Side-chain replacements in a nanobody modelled against a nattectin-like lectin

The target is the galactose-specific lectin nattectin-like protein of Thalassophryne amazonica.

Target sequence: MKLCSDHCCARCPYGWIRYGNRCYMFFYQQMTWAQAERYCTHRGGNLASIPDDGVLDFLRGYVYRVTGAYRQVWLGGHDAVEEGIWMWSNGDRFYFKKWAKGQPNNGGRGEHCMEMNYKGQYVNDTCCGQRRHFFCARNL

Starting nanobody, numbered sequentially like the target: EVQLVESGGGLVQAGESLRLSCAASGSISSFSKMGWYRQPPGKQREGVAAILSDGFALYAESVKGRFAISKANAKNTVYLQMNSLRPEDTAVYYCKVVLSRASYWGQGTQVTVSS

This is the structural model for those sequences.
Amino acid sequence: MKLCSDHCCARCPYGWIRYGNRCYMFFYQQMTWAQAERYCTHRGGNLASIPDDGVLDFLRGYVYRVTGAYRQVWLGGHDAVEEGIWMWSNGDRFYFKKWAKGQPNNGGRGEHCMEMNYKGQYVNDTCCGQRRHFFCARNL
Amino acid sequence: EVQLVESGGGLVQAGESLRLSCAASGSISSFSKMGWYRQPPGKQREGVAAILSDGFALYAESVKGRFAISKANAKNTVYLQMNSLRPEDTAVYYCKVVLSRASYWGQGTQVTVSS
Repeated sequence: MKLCSDHCCARCPYGWIRYGNRCYMFFYQQMTWAQAERYCTHRGGNLASIPDDGVLDFLRGYVYRVTGAYRQVWLGGHDAVEEGIWMWSNGDRFYFKKWAKGQPNNGGRGEHCMEMNYKGQYVNDTCCGQRRHFFCARNL
Repeated sequence: EVQLVESGGGLVQAGESLRLSCAASGSISSFSKMGWYRQPPGKQREGVAAILSDGFALYAESVKGRFAISKANAKNTVYLQMNSLRPEDTAVYYCKVVLSRASYWGQGTQVTVSS
């Protein structure tokens, strides 16, 4: 029976790491949220969405392993179109609920973009013009 | 003080296009965000599209692929190109600008899409 034609044979492009049915790539370069999103879309992806806790744990662990710290990293979440209405830049349905304690608080003044590793732990909203490392994600 | 002058609204039939303009008056060197909101009849105002200071555009799901936000930096003007209009797009459309710690709203322009 020949059957290496399904997901078990799919591979991510060089430099991308597989988790589940998606490929991820960490970039140490620090960019604004929009610059990072454009960088990801140029490579066929988007800033990473977090569909479940497993993905969040994977991304956090990867950043720690490769950099030695839980560094602040852009993810694809934003509420720039309407404050309080969160969306993923890749169009995934937004079910995420694991905000850092007291977040999102929209610091009152244009904090519309999602970062992970706020205070070394969870996810926070912050000003989209800040510069952060970032994760891109793409489908297999 | 920033004044916003909206234009381009009107009555169109379903499937047609309109282009809204929002010209900002006054001296603004940069803004953190500009956007379009709409208030359908009998409903609360809702966000439609936003453009960040570096020109990156974001959309509500209901308009993605049909509407396009853009800006002309030299003119301090933001545009909303609305294609494939539907009766559900009928609303008063408002321009909003965010400068540092202040937001400014336009007076609104009516868009009516007949079936």

Nothing here has been tested in the laboratory: all structures and all effects on binding are computed.

The first variant, p.Leu52Ile + p.Arg101Lys, is a better predicted binder than the starting design. In the binder's CDR2, Leu52 only grazes target Ala34 and Ala80, and the differently branched Ile52 also brushes target Trp33. In CDR3, Arg101 lies lightly against target Arg109, whereas Lys101 has no stable partner. A closer hydrophobic fit or less contact between like charges could account for the gain, but the two are not separated. This variant becomes the current lead.

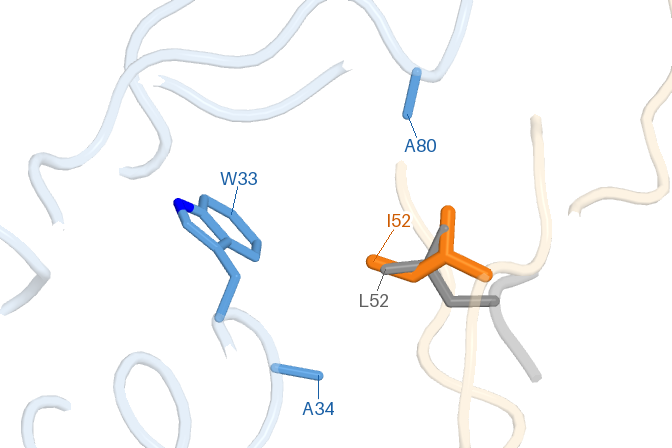
The p.Leu52Ile replacement beside target Trp33, Ala34 and Ala80, with the old side chain gray, the new one orange and target residues blue. In every panel, a dashed line is a polar contact in that particular model; the text follows the consensus of the predictions, so the two can differ.

With p.Ser53Trp + p.Gly55Glu + p.Tyr59Met + p.Val98Arg, the result is a large predicted loss. In the lead, binder Ser53 and Val98 make no lasting target contact, Gly55 skims target Arg38, and Tyr59 skims Val81 and Met87. The variant cannot be placed reliably on the target, so its contacts are unknown. Added bulk, or the loss of glycine's flexibility, may distort CDR2.

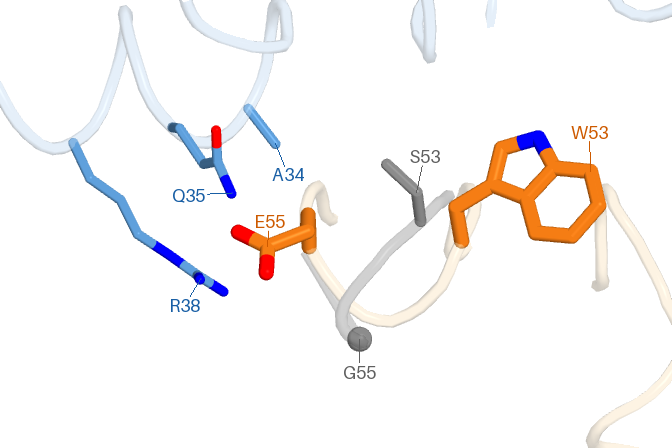
The p.Ser53Trp and p.Gly55Glu replacements, overlaid on the lead's pose, near target Ala34, Gln35 and Arg38.

The pair p.Ala50Pro + p.Leu58Phe is predicted to weaken binding greatly, and its position on the target is uncertain. In the lead's CDR2, Ala50 sits near target Ala80 and Val81, while Leu58 rests against Trp33 and His78. Proline removes a backbone hydrogen-bond donor and phenylalanine needs more room than leucine, so either could upset this fit.

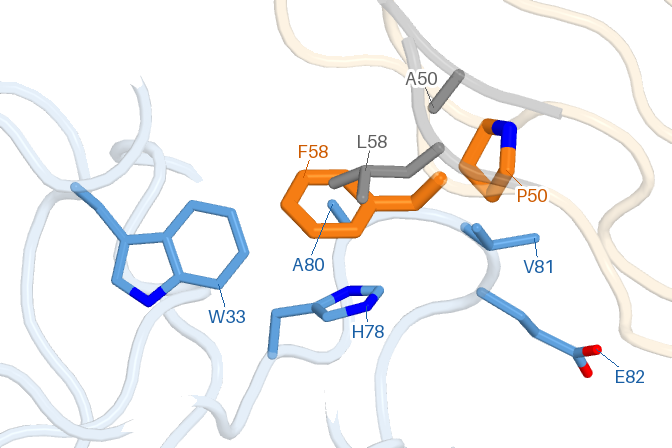
The p.Leu58Phe and p.Ala50Pro replacements, overlaid on the lead's pose, with target Trp33, His78, Ala80, Val81 and Glu82.

Variant p.Gly55Tyr + p.Ser100Asn is a much poorer predicted binder, with no dependable binding mode. Binder Gly55 and Ser100 have only marginal contacts in the lead, with target Arg38 and Arg109 respectively, and these do not explain the loss. Both variants so far that replace Gly55 fare badly, which suggests that the loop may need glycine here.

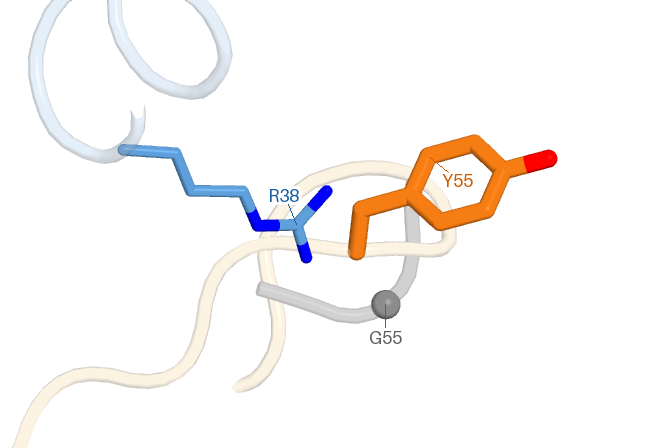
The p.Gly55Tyr replacement, overlaid on the lead's pose, next to target Arg38.

A large predicted loss follows p.Ala50Leu + p.Tyr59Leu, for which the modelled complex is unreliable. Leucine may be too large for the space binder Ala50 occupies beside target Ala80 and Val81. Alternatively, the ring of binder Tyr59 may support the nanobody's own structure, since its contact with target Val81 and Met87 is slight.

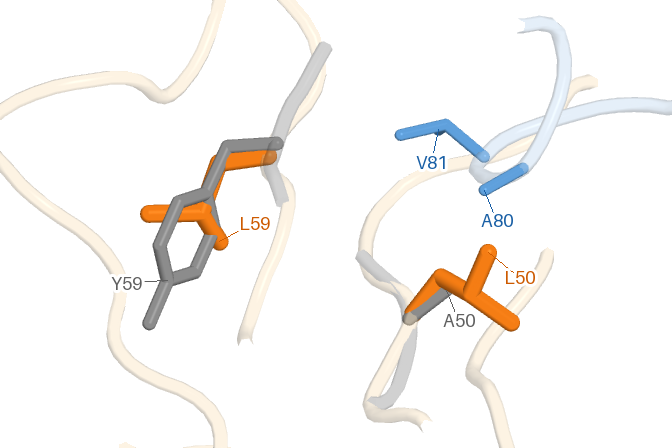
The p.Ala50Leu and p.Tyr59Leu replacements, overlaid on the lead's pose, with target Ala80 and Val81.

The combination p.Ile52Phe + p.Tyr59Trp is predicted to bind far more weakly than the current lead. It enlarges two CDR2 side chains that make only glancing contacts, Ile52 with target Trp33, Ala34 and Ala80, and Tyr59 with Val81 and Met87. No trustworthy arrangement emerges, and the loss cannot be assigned to either ring.

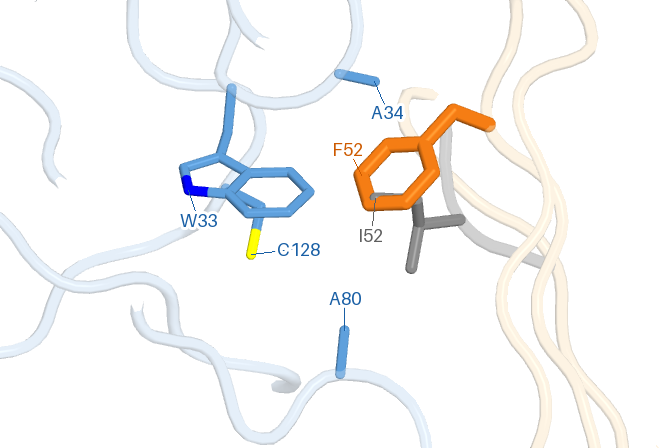
The p.Ile52Phe replacement with target Trp33, Ala34, Ala80 and Cys128.

Variant p.Ile52Phe + p.Ser53Asn + p.Asp54Glu + p.Phe56Leu is predicted to strengthen binding. Binder Phe52 packs against target Trp33, Ala34, Ala80, Glu111 and Cys128, apparently filling a space between the helix and neighbouring loops that isoleucine only borders. Binder Asp54 merely approaches target Thr32, Gln35 and Arg38. The longer Glu54 hydrogen-bonds to Thr32, lies against Ala34 and Gln35, and bonds to Arg38 through its own backbone. Binder Leu56 keeps the contacts of Phe56 with target Trp33, Ala34, Glu37 and Arg38, and Asn53, like serine, has no steady partner.

Elsewhere, binder Lys33 gains packing with target Glu111 and binder Ala50 with Val81, while binder Tyr37 loses its packing with Glu82. No single replacement can be credited, but Phe52 is evidently acceptable in this setting, so the preceding loss may reflect Trp59 or the different neighbours. All four replacements are carried forward in the new lead.

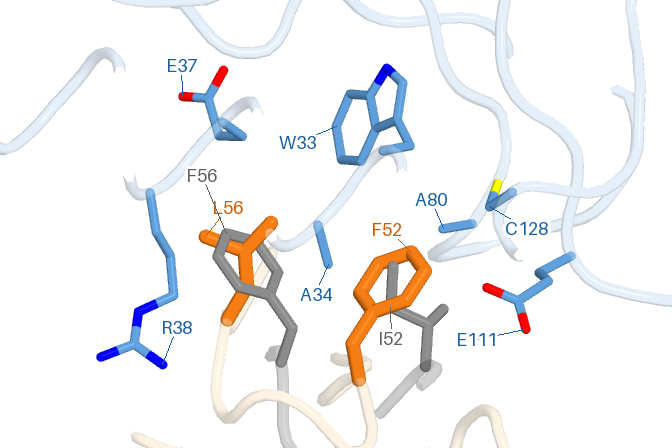
The p.Phe56Leu and p.Ile52Phe replacements among target Trp33, Ala34, Glu37, Arg38, Ala80, Glu111 and Cys128.

For p.Glu54Met + p.Leu58Gly, the predicted loss is large, and the binder has no well-defined placement. Methionine lacks the carboxylate that suits binder Glu54 to target Thr32, and glycine removes the side chain that covers target Trp33 and His78. Giving up polar and hydrophobic contacts together probably contributes.

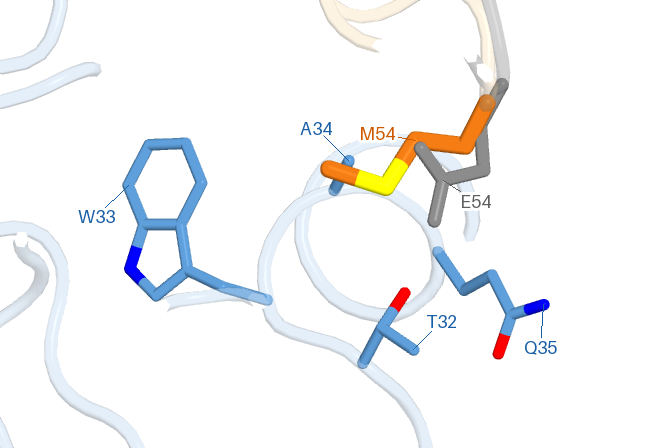
The p.Glu54Met replacement, overlaid on the lead's pose, with target Thr32, Trp33, Ala34 and Gln35.

Variant p.Lys33Arg + p.Glu54Pro is a poorer predicted binder. In CDR1, Lys33 donates a hydrogen bond to the backbone of target Ala80 and lies against Ala80 and Glu111; Arg33 only brushes Ala80 and His112, despite having the same charge. Binder Pro54 keeps the Ala34 contact and the backbone bond to target Arg38, but gives up Thr32 and Gln35. Binder Phe52 also loses its packing with target Glu111. The missing hydrogen bonds are a plausible cause.

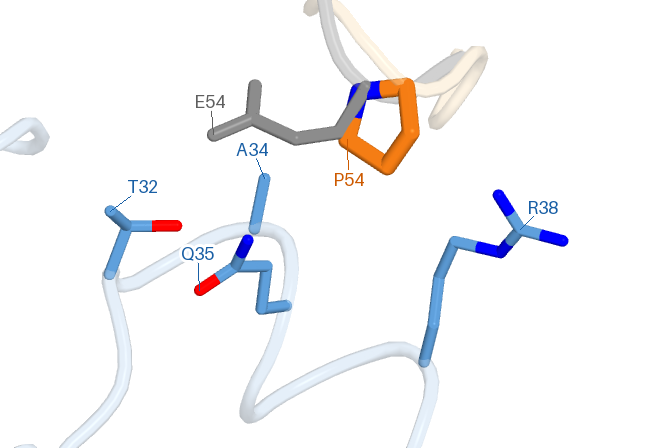
The p.Glu54Pro replacement near target Thr32, Ala34, Gln35 and Arg38.

The set p.Phe52Thr + p.Leu56Ile + p.Leu58Phe + p.Tyr59His is predicted to weaken binding sharply, leaving no credible model of the complex. Binder Phe52, Leu56 and Leu58 all meet target Trp33 in the lead, and here they are respectively shrunk, rebranched and enlarged, alongside a change at the peripheral Tyr59. Disruption of this hydrophobic cluster is a likely explanation.

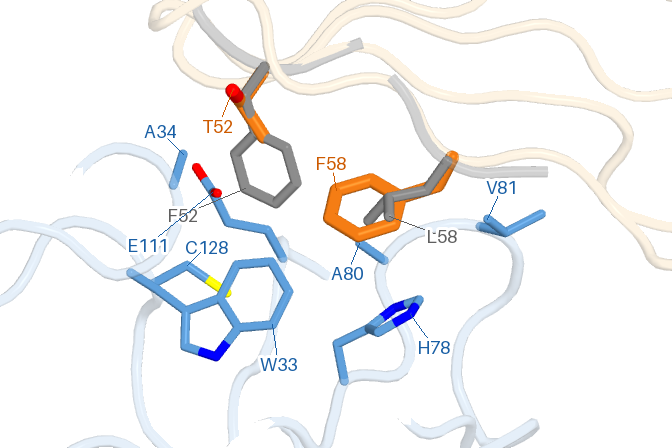
The p.Leu58Phe and p.Phe52Thr replacements, overlaid on the lead's pose, with target Trp33, Ala34, His78, Ala80, Val81, Glu111 and Cys128.

With p.Phe52Gln + p.Glu54Asp + p.Lys101Arg + p.Ser103His, the nanobody is predicted to bind much more weakly and cannot be positioned with confidence. Glutamine puts a polar group in the largely hydrophobic site of binder Phe52, and aspartate shortens the reach toward target Thr32. These seem likelier causes than the CDR3 replacements, because Lys101 has no stable target contact and Ser103 only grazes target Arg109.

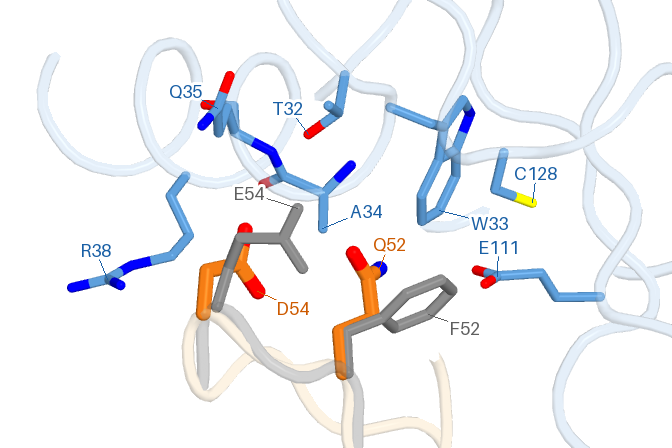
The p.Phe52Gln and p.Glu54Asp replacements, overlaid on the lead's pose, with target Thr32, Trp33, Ala34, Gln35, Arg38, Glu111 and Cys128.

Variant p.Glu54Met + p.Ser103Thr gives a predicted loss. Binder Met54 lies against target Ala34, Gln35 and Arg38 and keeps the backbone bond to Arg38, but the hydrogen bond to Thr32 is gone. Binder Thr103 drops serine's faint contact with target Arg109, and packing lapses between binder Phe52 and target Cys128 and between binder Leu56 and Arg38. Packing at position 54 does not seem to make up for the hydrogen bond. The milder loss than with p.Glu54Met + p.Leu58Gly also suggests that Leu58 matters.

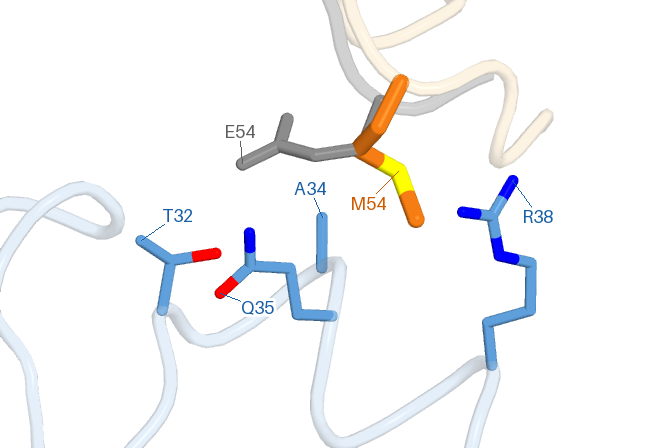
The p.Glu54Met replacement against target Thr32, Ala34, Gln35 and Arg38.

The pair p.Phe52Leu + p.Leu56Ile makes a far poorer predicted binder. Binder Leu52 retains target Trp33 and Ala34 but no longer packs with Ala80, Glu111 or Cys128. Binder Ile56 keeps Ala34, Glu37 and Arg38 but loses Trp33, and framework Glu61 loses its packing with target Met87. Both new side chains are hydrophobic, so size and shape appear to matter as well as hydrophobicity.

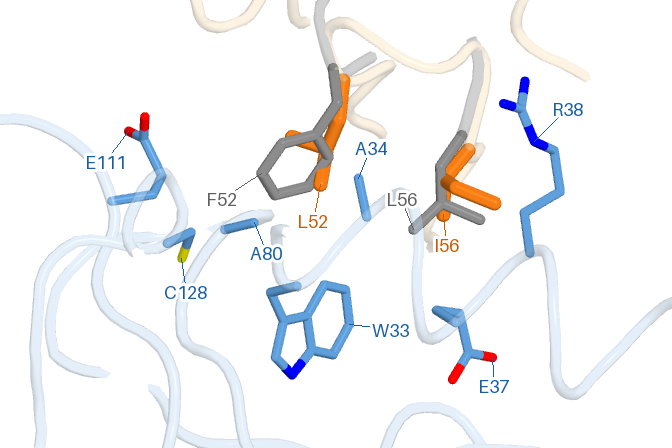
The p.Phe52Leu and p.Leu56Ile replacements with target Trp33, Ala34, Glu37, Arg38, Ala80, Glu111 and Cys128.

A large predicted loss accompanies p.Lys33Arg + p.Glu54Ser + p.Leu56Ile + p.Leu58Thr, and the binding mode is unresolved. Binder Arg33 and Ile56 each lose contacts in earlier variants, serine is probably too short to reach target Thr32, and threonine offers less nonpolar surface to target Trp33 and His78. Several anchors may therefore be weakened at once.

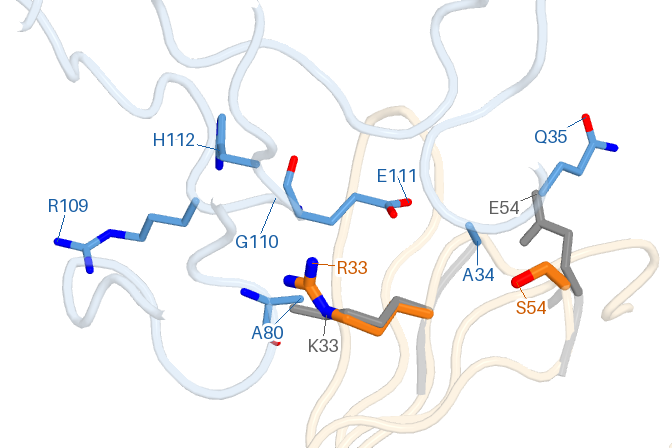
The p.Lys33Arg and p.Glu54Ser replacements, overlaid on the lead's pose, with target Ala34, Gln35, Ala80, Arg109, Gly110, Glu111 and His112.

Variant p.Leu56Tyr + p.Tyr59Asn is predicted to bind more weakly than the current lead. Binder Tyr56 lies against target Trp33 and Glu37 and adds a hydrogen bond to Glu37, but gives up leucine's packing with Ala34 and Arg38. Binder Asn59 skims target Val81 and Met87 as tyrosine does. Binder Lys33 gains a salt bridge with target Glu111, while Glu54 loses its packing with Ala34. The new polar contacts apparently do not offset the looser fit on the helix, or a cost of replacing Tyr59 that the contacts do not show.

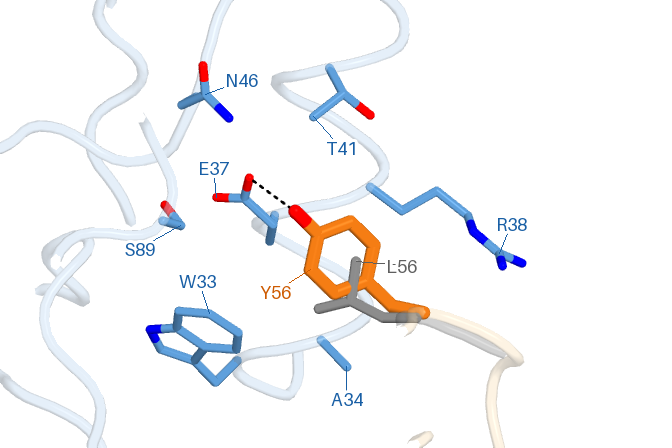
The p.Leu56Tyr replacement with target Trp33, Ala34, Glu37, Arg38, Thr41, Asn46 and Ser89.

The best design overall is the current lead, which differs from the start by p.Leu52Phe + p.Ser53Asn + p.Asp54Glu + p.Phe56Leu + p.Arg101Lys. It is a far better predicted binder than the starting nanobody, although its modelled interface is only moderately certain.

Final sequence: EVQLVESGGGLVQAGESLRLSCAASGSISSFSKMGWYRQPPGKQREGVAAIFNEGLALYAESVKGRFAISKANAKNTVYLQMNSLRPEDTAVYYCKVVLSKASYWGQGTQVTVSS

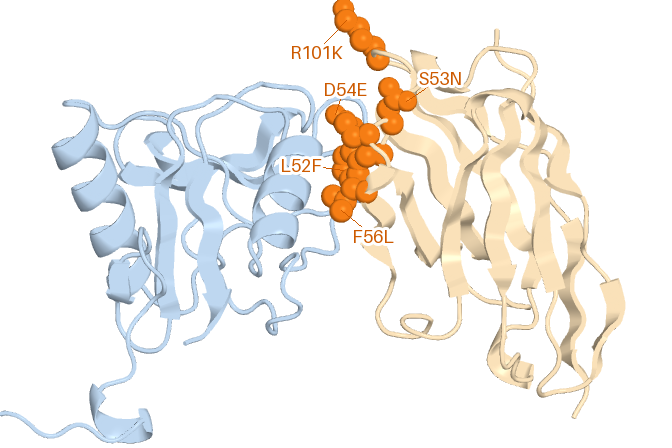
The final complex, with the target pale blue, the binder pale orange and side chains that differ from the start as orange spheres.

The predictions favor an interface carried mainly by CDR2 around target Trp33. Binder position 52 suits an aromatic ring that spans from the helix to Ala80, Glu111 and Cys128. Leucine fits at 56, along the helix, and at 58, against Trp33 and His78. Position 54 favors glutamate, long and polar enough to bond with target Thr32, and position 33 favors lysine, directed at the backbone of target Ala80. Supporting hydrogen bonds join binder Ser32 to target Glu111, binder Tyr37 to the Val81 backbone, and the binder Gly47 backbone to Glu82, while binder Ala50 and Glu61 rest on target Val81 and Met87.

The predictions weigh against smaller or polar side chains at binder position 52, isoleucine or tyrosine at 56, arginine at 33, and giving up Glu54 or Leu58. They also favor retaining Ala50, Gly55 and Tyr59, despite their modest contacts. Every variant changes several residues, so each of these preferences is inferred from combinations.